The starting design is a 90-residue minibinder that rests its third strand, its second helix and the loop after that helix against an MGMT family protein from Hyphomicrobiales.

Target sequence: MASEQTERMVRLLAYVARNKATITYGEFAGIVGGMIARGAGQKLTKELAPHCREQGLPPLWALVVNAGTGQSSDPEVTPADLAHCYSFKWKAPQD

Starting binder: EEYVNAKMSIDLEDDGKTAKVKLELELEDENGKKRKFEVDFEVRKNSKAYKKILKYKKKINNGKSLSSRFLLFLFLTIIIKYAPFPYLER

Modelled complex:
Amino acid sequence: MASEQTERMVRLLAYVARNKATITYGEFAGIVGGMIARGAGQKLTKELAPHCREQGLPPLWALVVNAGTGQSSDPEVTPADLAHCYSFKWKAPQD
Amino acid sequence: EEYVNAKMSIDLEDDGKTAKVKLELELEDENGKKRKFEVDFEVRKNSKAYKKILKYKKKINNGKSLSSRFLLFLFLTIIIKYAPFPYLER
Repeated sequence: MASEQTERMVRLLAYVARNKATITYGEFAGIVGGMIARGAGQKLTKELAPHCREQGLPPLWALVVNAGTGQSSDPEVTPADLAHCYSFKWKAPQD
Repeated sequence: EEYVNAKMSIDLEDDGKTAKVKLELELEDENGKKRKFEVDFEVRKNSKAYKKILKYKKKINNGKSLSSRFLLFLFLTIIIKYAPFPYLER
């Protein structure tokens, strides 16, 4: 079972993905809570990424970016990761 | 602040049992570049979520100039607290 914090991270970033947008580390940390902006990268790597892999979700951590550059601080993030997030079927399932 | 303009709207359309919530946020920076967010979902009419979202709508409509930071925070807060997961959960 995912933590409440992990669920908030996923909920937030899934809607960001649906909007084909990004958010900054500061925005992310402030809304999710339980972390400061500098700690957000570690939460994304250690909590969100394993959860996304387990659930078959796209790489949502790619959507969190530096305000100044508009890009992720994670050097392994690529434009393909963003495209995967944006093309994922985010609609609520039937049944 | 980096944003010189912010606009947010909340629309509630109901059919007697549920309400379709639509939130829109547009931010504009000093260079004229815009960030746009749009979220829609359904809530049960007269639920706690419905009542809270209605209060936020009234606050936006009745408030004077609200800062871009506040509007962005409010928009994201509504998502995190009240929007359902937009995918199948196991």

All structures and binding outcomes here are computed predictions, with no experimental measurements behind them.

The binder's strand, from Arg35 to Asp40, runs along the end of a target helix and the adjoining loop, making hydrogen bonds and salt bridges. The binder's helix lays hydrophobic side chains against target Leu12, Tyr15 and Ile31. Its loop, from Ala83 to Tyr87, crosses target Arg11 and Tyr15 to reach target Trp90 and Lys91. Each variant is made from, and compared with, the best design so far, called the template.

With p.Phe37Leu, p.Ile79Val and p.Pro84Gln, predicted binding worsens sharply. In the template, binder Phe37 rests on target Ala21, while binder Ile79 and the backbone of Pro84 meet target Tyr15. The variant cannot be placed reliably, so its contacts are unknown. Shrinking two hydrophobic side chains may loosen the fit, but no single change can be blamed.

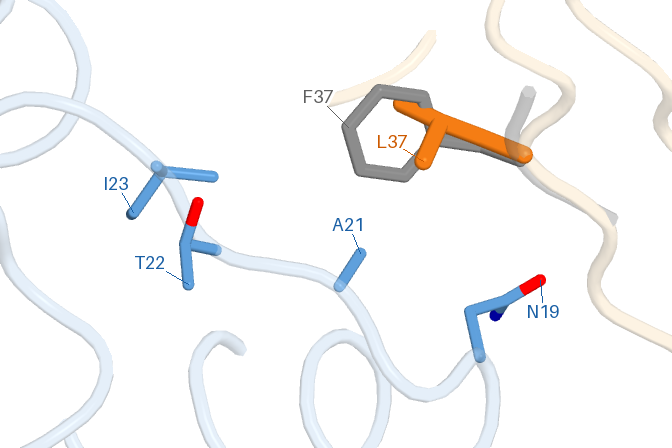
The p.Phe37Leu change, overlaid on the template's pose, with the old side chain gray, the new one orange, and target Asn19, Ala21, Thr22 and Ile23 blue. Here and below, any dashes link polar atoms that lie close in one sampled model; only those that persist from model to model count as bonds in the text.

Checked in silico, p.Arg35Phe with p.Val39Ala and p.Phe85Tyr looks like a major downgrade. Binder Arg35 ordinarily forms a salt bridge with target Glu27 and a hydrogen bond to the target's Thr22 backbone; phenylalanine's side chain can do neither. Binder Val39 covers target Tyr15, and binder Phe85 lies on target Glu7, Val10 and Arg11. No dependable pose emerges to show which disturbance matters.

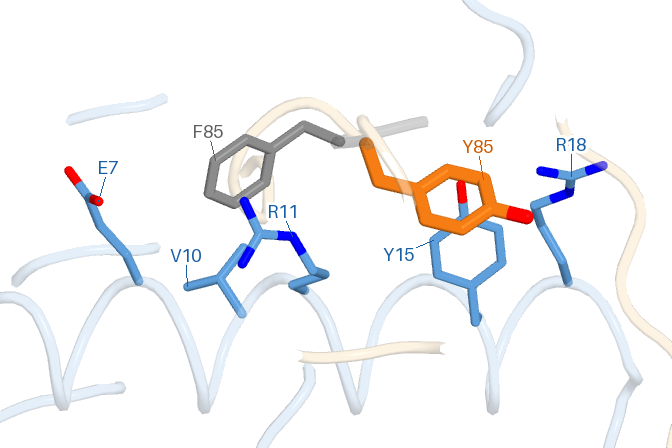
The p.Phe85Tyr change, overlaid on the template's pose near target Glu7, Val10 and Arg11.

The variant carrying p.Thr77Met, p.Ile80Gln and p.Ala83Ile is predicted to bind far less strongly than the template. Binder Thr77 only grazes target Ile31, but binder Ile80 nestles among target Arg8, Leu12, Ile31 and Val32, and binder Ala83 sits against target Tyr15. The new arrangement is uncertain. A polar amide in a greasy patch and crowding at position 83 are both plausible causes.

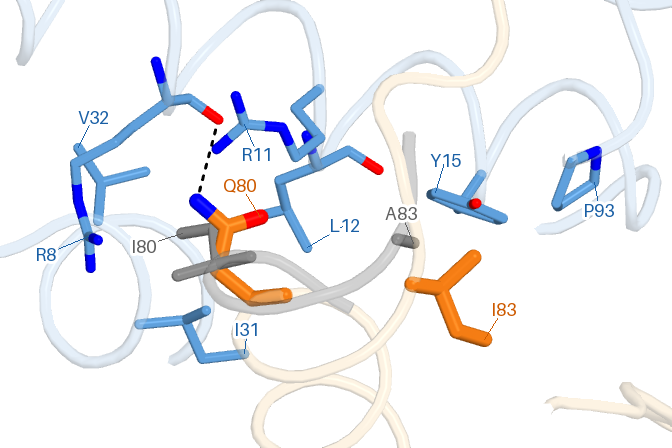
The p.Ile80Gln and p.Ala83Ile changes, with target Arg8, Arg11, Leu12, Tyr15 and Ile31.

Against the target, the p.Ala83Gly variant is expected to perform far worse than the template. Binder Ala83 touches target Tyr15 and hydrogen-bonds through its backbone to target Arg11; with glycine, no convincing complex appears. Glycine retains the backbone groups, so the likely costs are the missing methyl and a floppier loop.

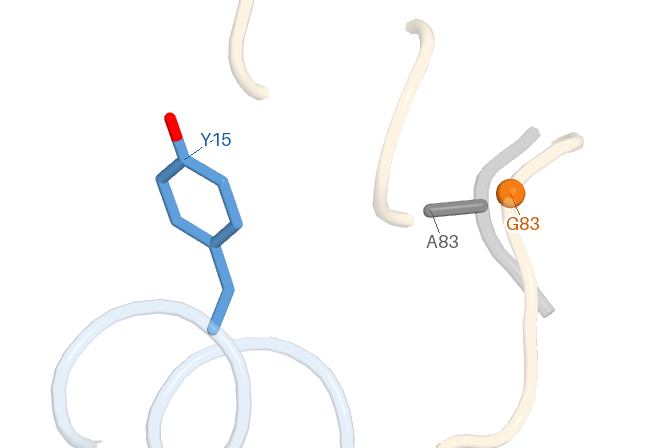
The p.Ala83Gly change beside target Tyr15.

Predicted binding with p.Leu76Phe improves. Leucine on the binder's helix reaches only target Ile31, whereas phenylalanine also reaches target Leu12 and Val16. The broader ring seems to fill a hydrophobic space that leucine leaves partly empty. Nearby, binder Phe37 gains contact with target Asn19, and binder Phe73 with target Gly30. This variant becomes the template.

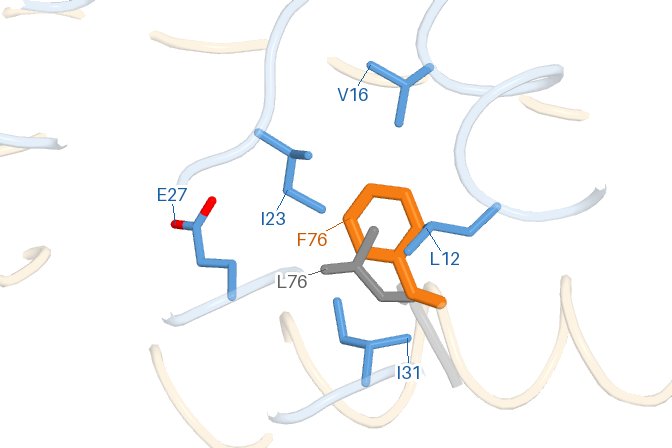
The p.Leu76Phe change among target Leu12, Val16 and Ile31.

In silico, the combination of p.Phe41Trp, p.Ser68Ala and p.Leu88Asn looks like an upgrade. None of the old side chains has a lasting contact with the target. Now binder Asn88 hydrogen-bonds to target Lys91, binder Trp41 brushes target Pro93, and binder Ala68 stays clear. An amide suits a lysine neighbor, but its contribution cannot be separated from the others. All three changes enter the template.

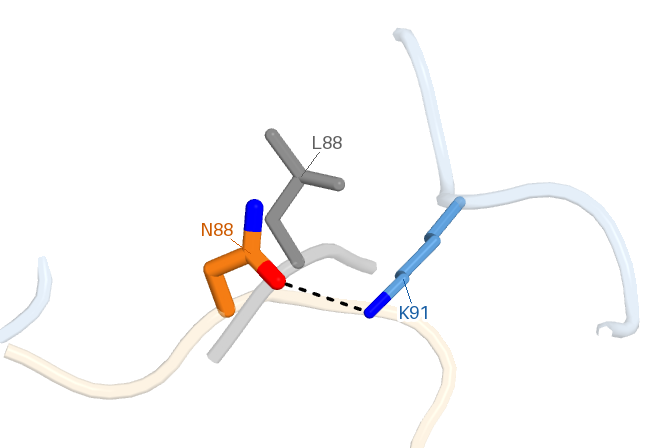
The p.Leu88Asn change beside target Lys91.

Assessed for binding, the p.Phe37Tyr variant is predicted to hold the target much less strongly than the template. Tyrosine keeps the ring's contacts with target Asn19 and Ala21, adds target Val16, and hydrogen-bonds to the target's Thr22 backbone. Meanwhile target Ile31 gains binder Leu72 and loses binder Ile80. These contacts do not readily explain the drop; perhaps accommodating the hydroxyl costs more than its bond repays.

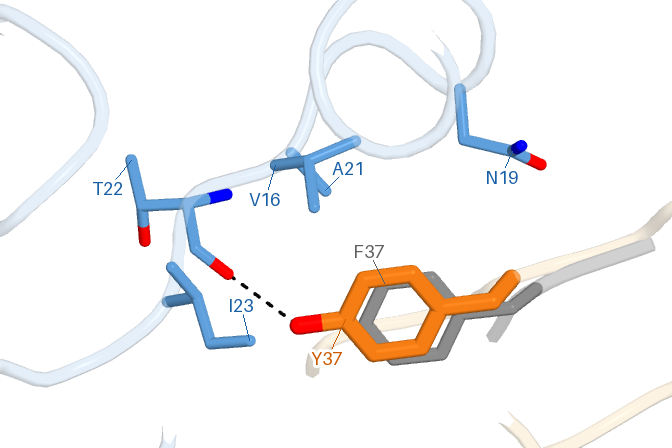
The p.Phe37Tyr change with target Val16, Asn19, Ala21 and Thr22.

The p.Glu38Asp variant performs on par with the template in the predictions. Either residue hydrogen-bonds to target Asn19 through the binder's backbone, which probably explains why shortening the side chain matters little. The template keeps glutamate.

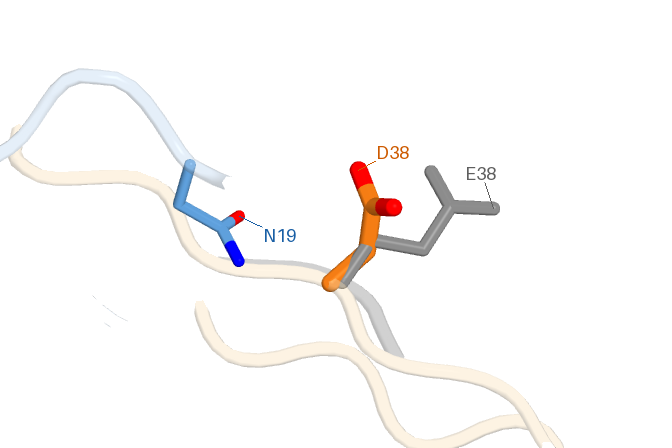
The p.Glu38Asp change beside target Asn19.

Modelled binding with p.Phe37Gln worsens greatly. The ring that lies against target Asn19 and Ala21 gives way to a flexible amide, and the binder finds no well-defined position. Together with the tyrosine result, this suggests that the site prefers a wholly nonpolar ring.

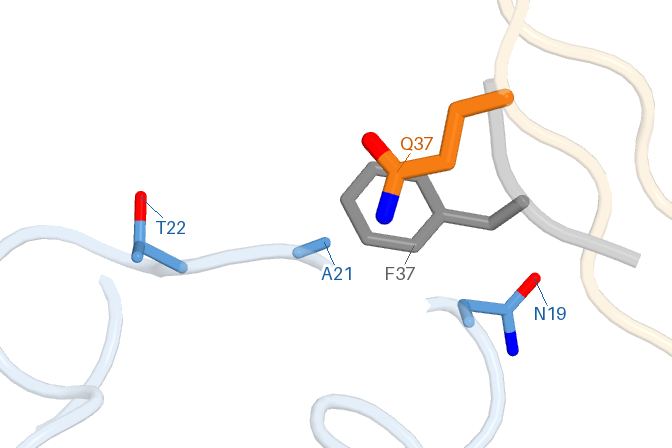
The p.Phe37Gln change, overlaid on the template's pose near target Asn19, Ala21 and Thr22.

Checked computationally on its own, p.Pro84Gln looks like a downgrade. The backbone hydrogen bond to target Tyr15 survives, but the contact that proline makes with target Pro93 in this template disappears, and binder Phe85 leaves target Glu7. Proline's restricted backbone may help hold the loop in shape. This change could therefore account for part of the earlier loss in combination.

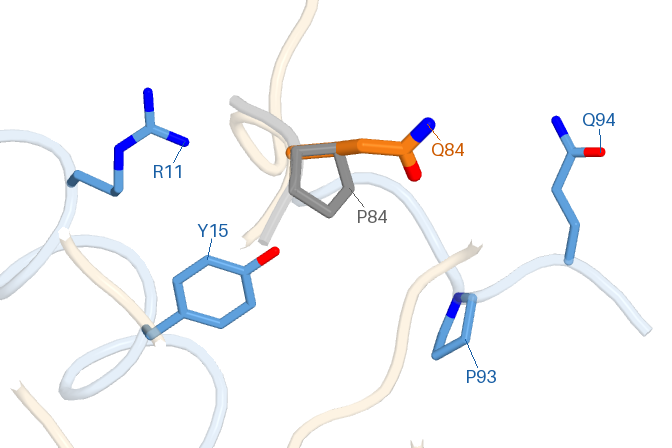
The p.Pro84Gln change with target Arg11, Tyr15, Pro93 and Gln94.

The p.Ile80Phe variant is computed to bind far less strongly than the template. Phenylalanine keeps isoleucine's contacts with target Arg8, Leu12 and Ile31 and its backbone bond to target Arg11, against which it now also leans. Gains elsewhere include a hydrogen bond from binder Tyr3 to target Glu27. However, binder Phe73, Phe76 and Ala83 lose their respective contacts with target Ile31, Val16 and Tyr15. The bulky ring may be levering its neighbors out of place.

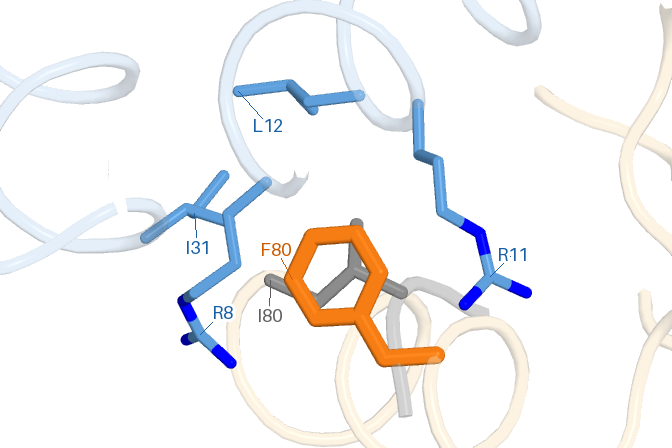
The p.Ile80Phe change among target Arg8, Arg11, Leu12 and Ile31.

Against the target, the p.Leu23Met variant is predicted to perform better than the template. This position lies on the binder's second strand, and neither side chain makes sustained contact with the target, so the contacts offer no explanation. Flexible methionine might adjust the binder's own packing. The change is carried forward.

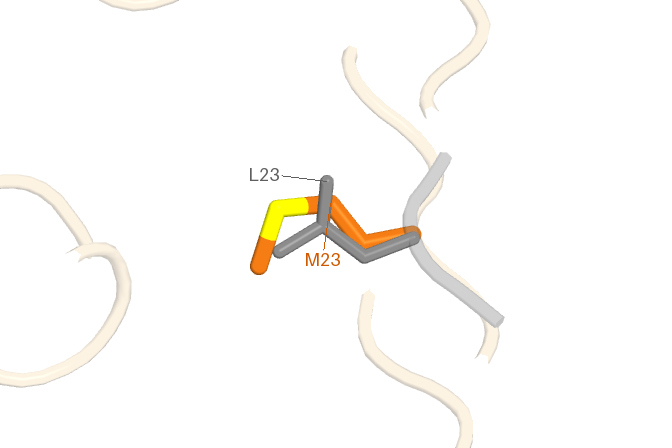
The p.Leu23Met change, with no target residue near enough to draw.

Predicted binding with p.Phe73His, p.Pro86Leu and p.Glu89Asn holds. Binder His73 stays on target Ile31 and replaces packing against target Gly30 with a hydrogen bond to its backbone. Binder Leu86 preserves proline's contacts with target Ala14, Tyr15 and Lys91 and adds target Arg18 and Trp90. Binder Asn89 removes a negative charge near target Glu7. These apparent gains may be small or offset by other costs, and the template stays as it is.

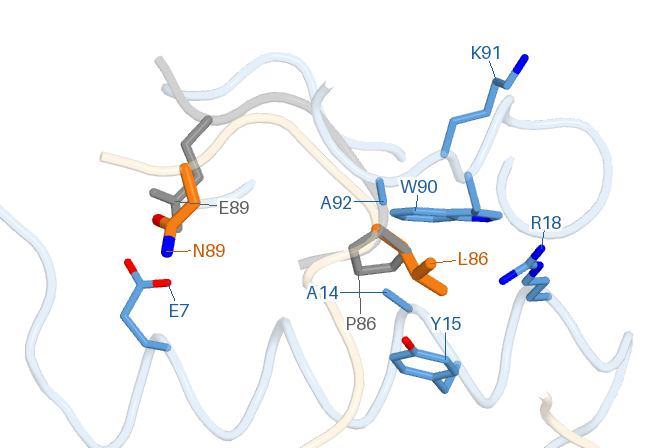
The p.Pro86Leu and p.Glu89Asn changes with target Glu7, Ala14, Tyr15, Arg18 and Trp90.

In silico, p.Pro86Ala looks like a step down. Alanine keeps the backbone-to-backbone bond with target Lys91 and settles against that residue, but gives up target Ala14 and Tyr15. New contacts from binder Pro84 and Phe85 apparently do not compensate. Since leucine is tolerated here, albeit alongside other changes, reach may matter more than proline's rigidity.

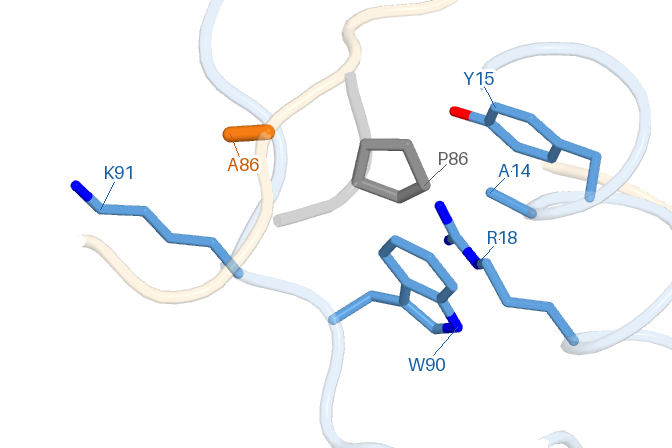
The p.Pro86Ala change with target Ala14, Tyr15 and Lys91.

The p.Lys20Glu variant is expected to bind about as strongly as the template. Lysine on the binder's second strand only skims target Asp95, and glutamate makes no persistent contact, so the charge reversal is probably too peripheral to matter. Contacts gained elsewhere, such as binder Phe37 with target Val16, bring no net benefit, and lysine stays.

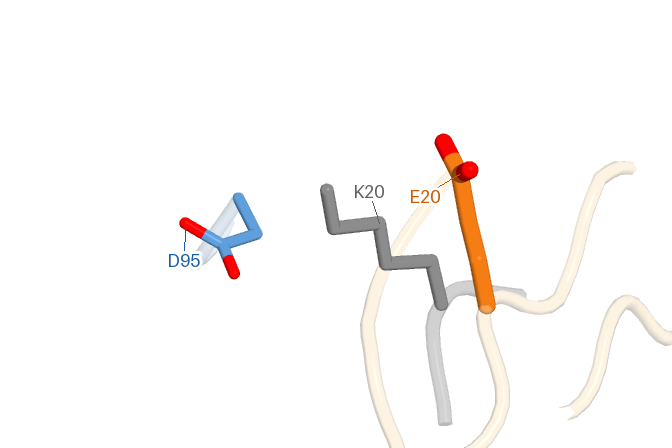
The p.Lys20Glu change near target Asp95.

In the modelled complex, the p.Ser65Lys variant performs on par with the template. Neither residue in this binder loop engages the target, which presumably leaves room for the longer, charged side chain. The change is not kept.

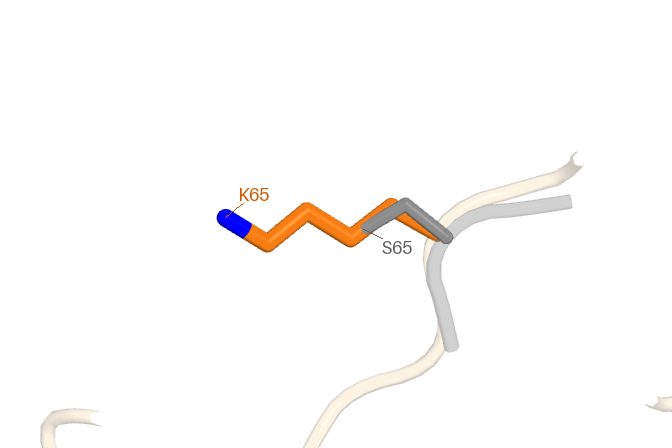
The p.Ser65Lys change, with no target residue close enough to show.

With p.Tyr3Ala, p.Lys20Gln and p.Tyr87Val, predicted binding worsens. The first two changes remove only glancing contacts with target Glu27 and Asp95. Binder Val87 still meets target Leu57 and Trp90 but lacks tyrosine's reach to target Val10. Among other shifts, binder Ile80 gains packing against target Arg11 and loses target Leu12 and Ile31. Reduced hydrophobic coverage is a reasonable explanation, though no change is tested alone.

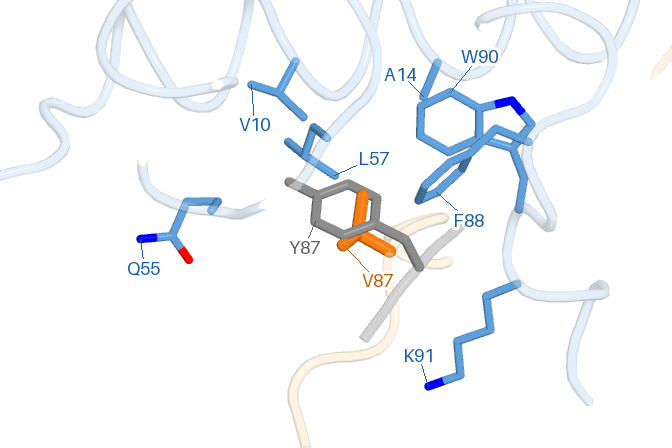
The p.Tyr87Val change with target Val10, Leu57 and Trp90.

The best design overall is the template carrying p.Leu23Met, p.Phe41Trp, p.Ser68Ala, p.Leu76Phe and p.Leu88Asn. It is predicted to bind far better than the starting design, with a confidently modelled interface, although the bond from binder Asn88 to target Lys91 is not among its steady contacts.

Final binder: EEYVNAKMSIDLEDDGKTAKVKMELELEDENGKKRKFEVDWEVRKNSKAYKKILKYKKKINNGKSLSARFLLFLFFTIIIKYAPFPYNER

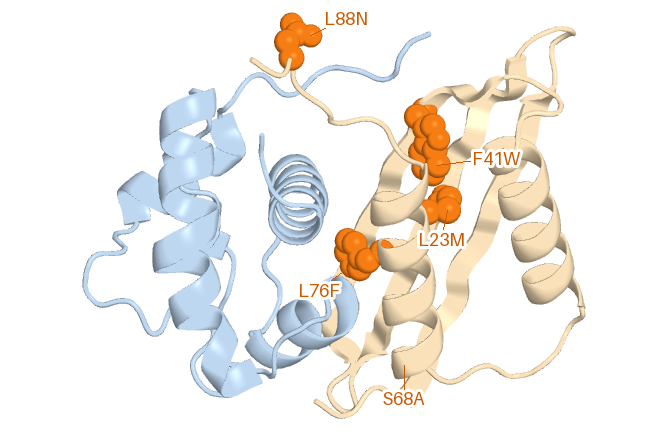
The whole final complex, with the target pale blue, the binder pale orange, and side chains that differ from the start as orange spheres.

The predictions favor a binder that covers this target's hydrophobic patches with closely sized side chains. On the binder's helix, that means phenylalanine at 76, spanning target Leu12, Val16 and Ile31, beside the more compact isoleucine at 80. On the strand, they favor phenylalanine at 37, while position 38 bonds through its backbone and accepts either acidic residue. The best design also retains salt bridges from binder Arg35 and Asp40 to target Glu27 and Arg18, though neither is tested alone. In the binder's loop, they favor alanine at 83, proline at 84, enough nonpolar bulk at 86 to cover target Ala14 and Tyr15, and, less certainly, tyrosine at 87. They disfavor polar groups at 37, a large ring at 80, glycine at 83 and alanine at 86, even where the substitution appears to add contacts.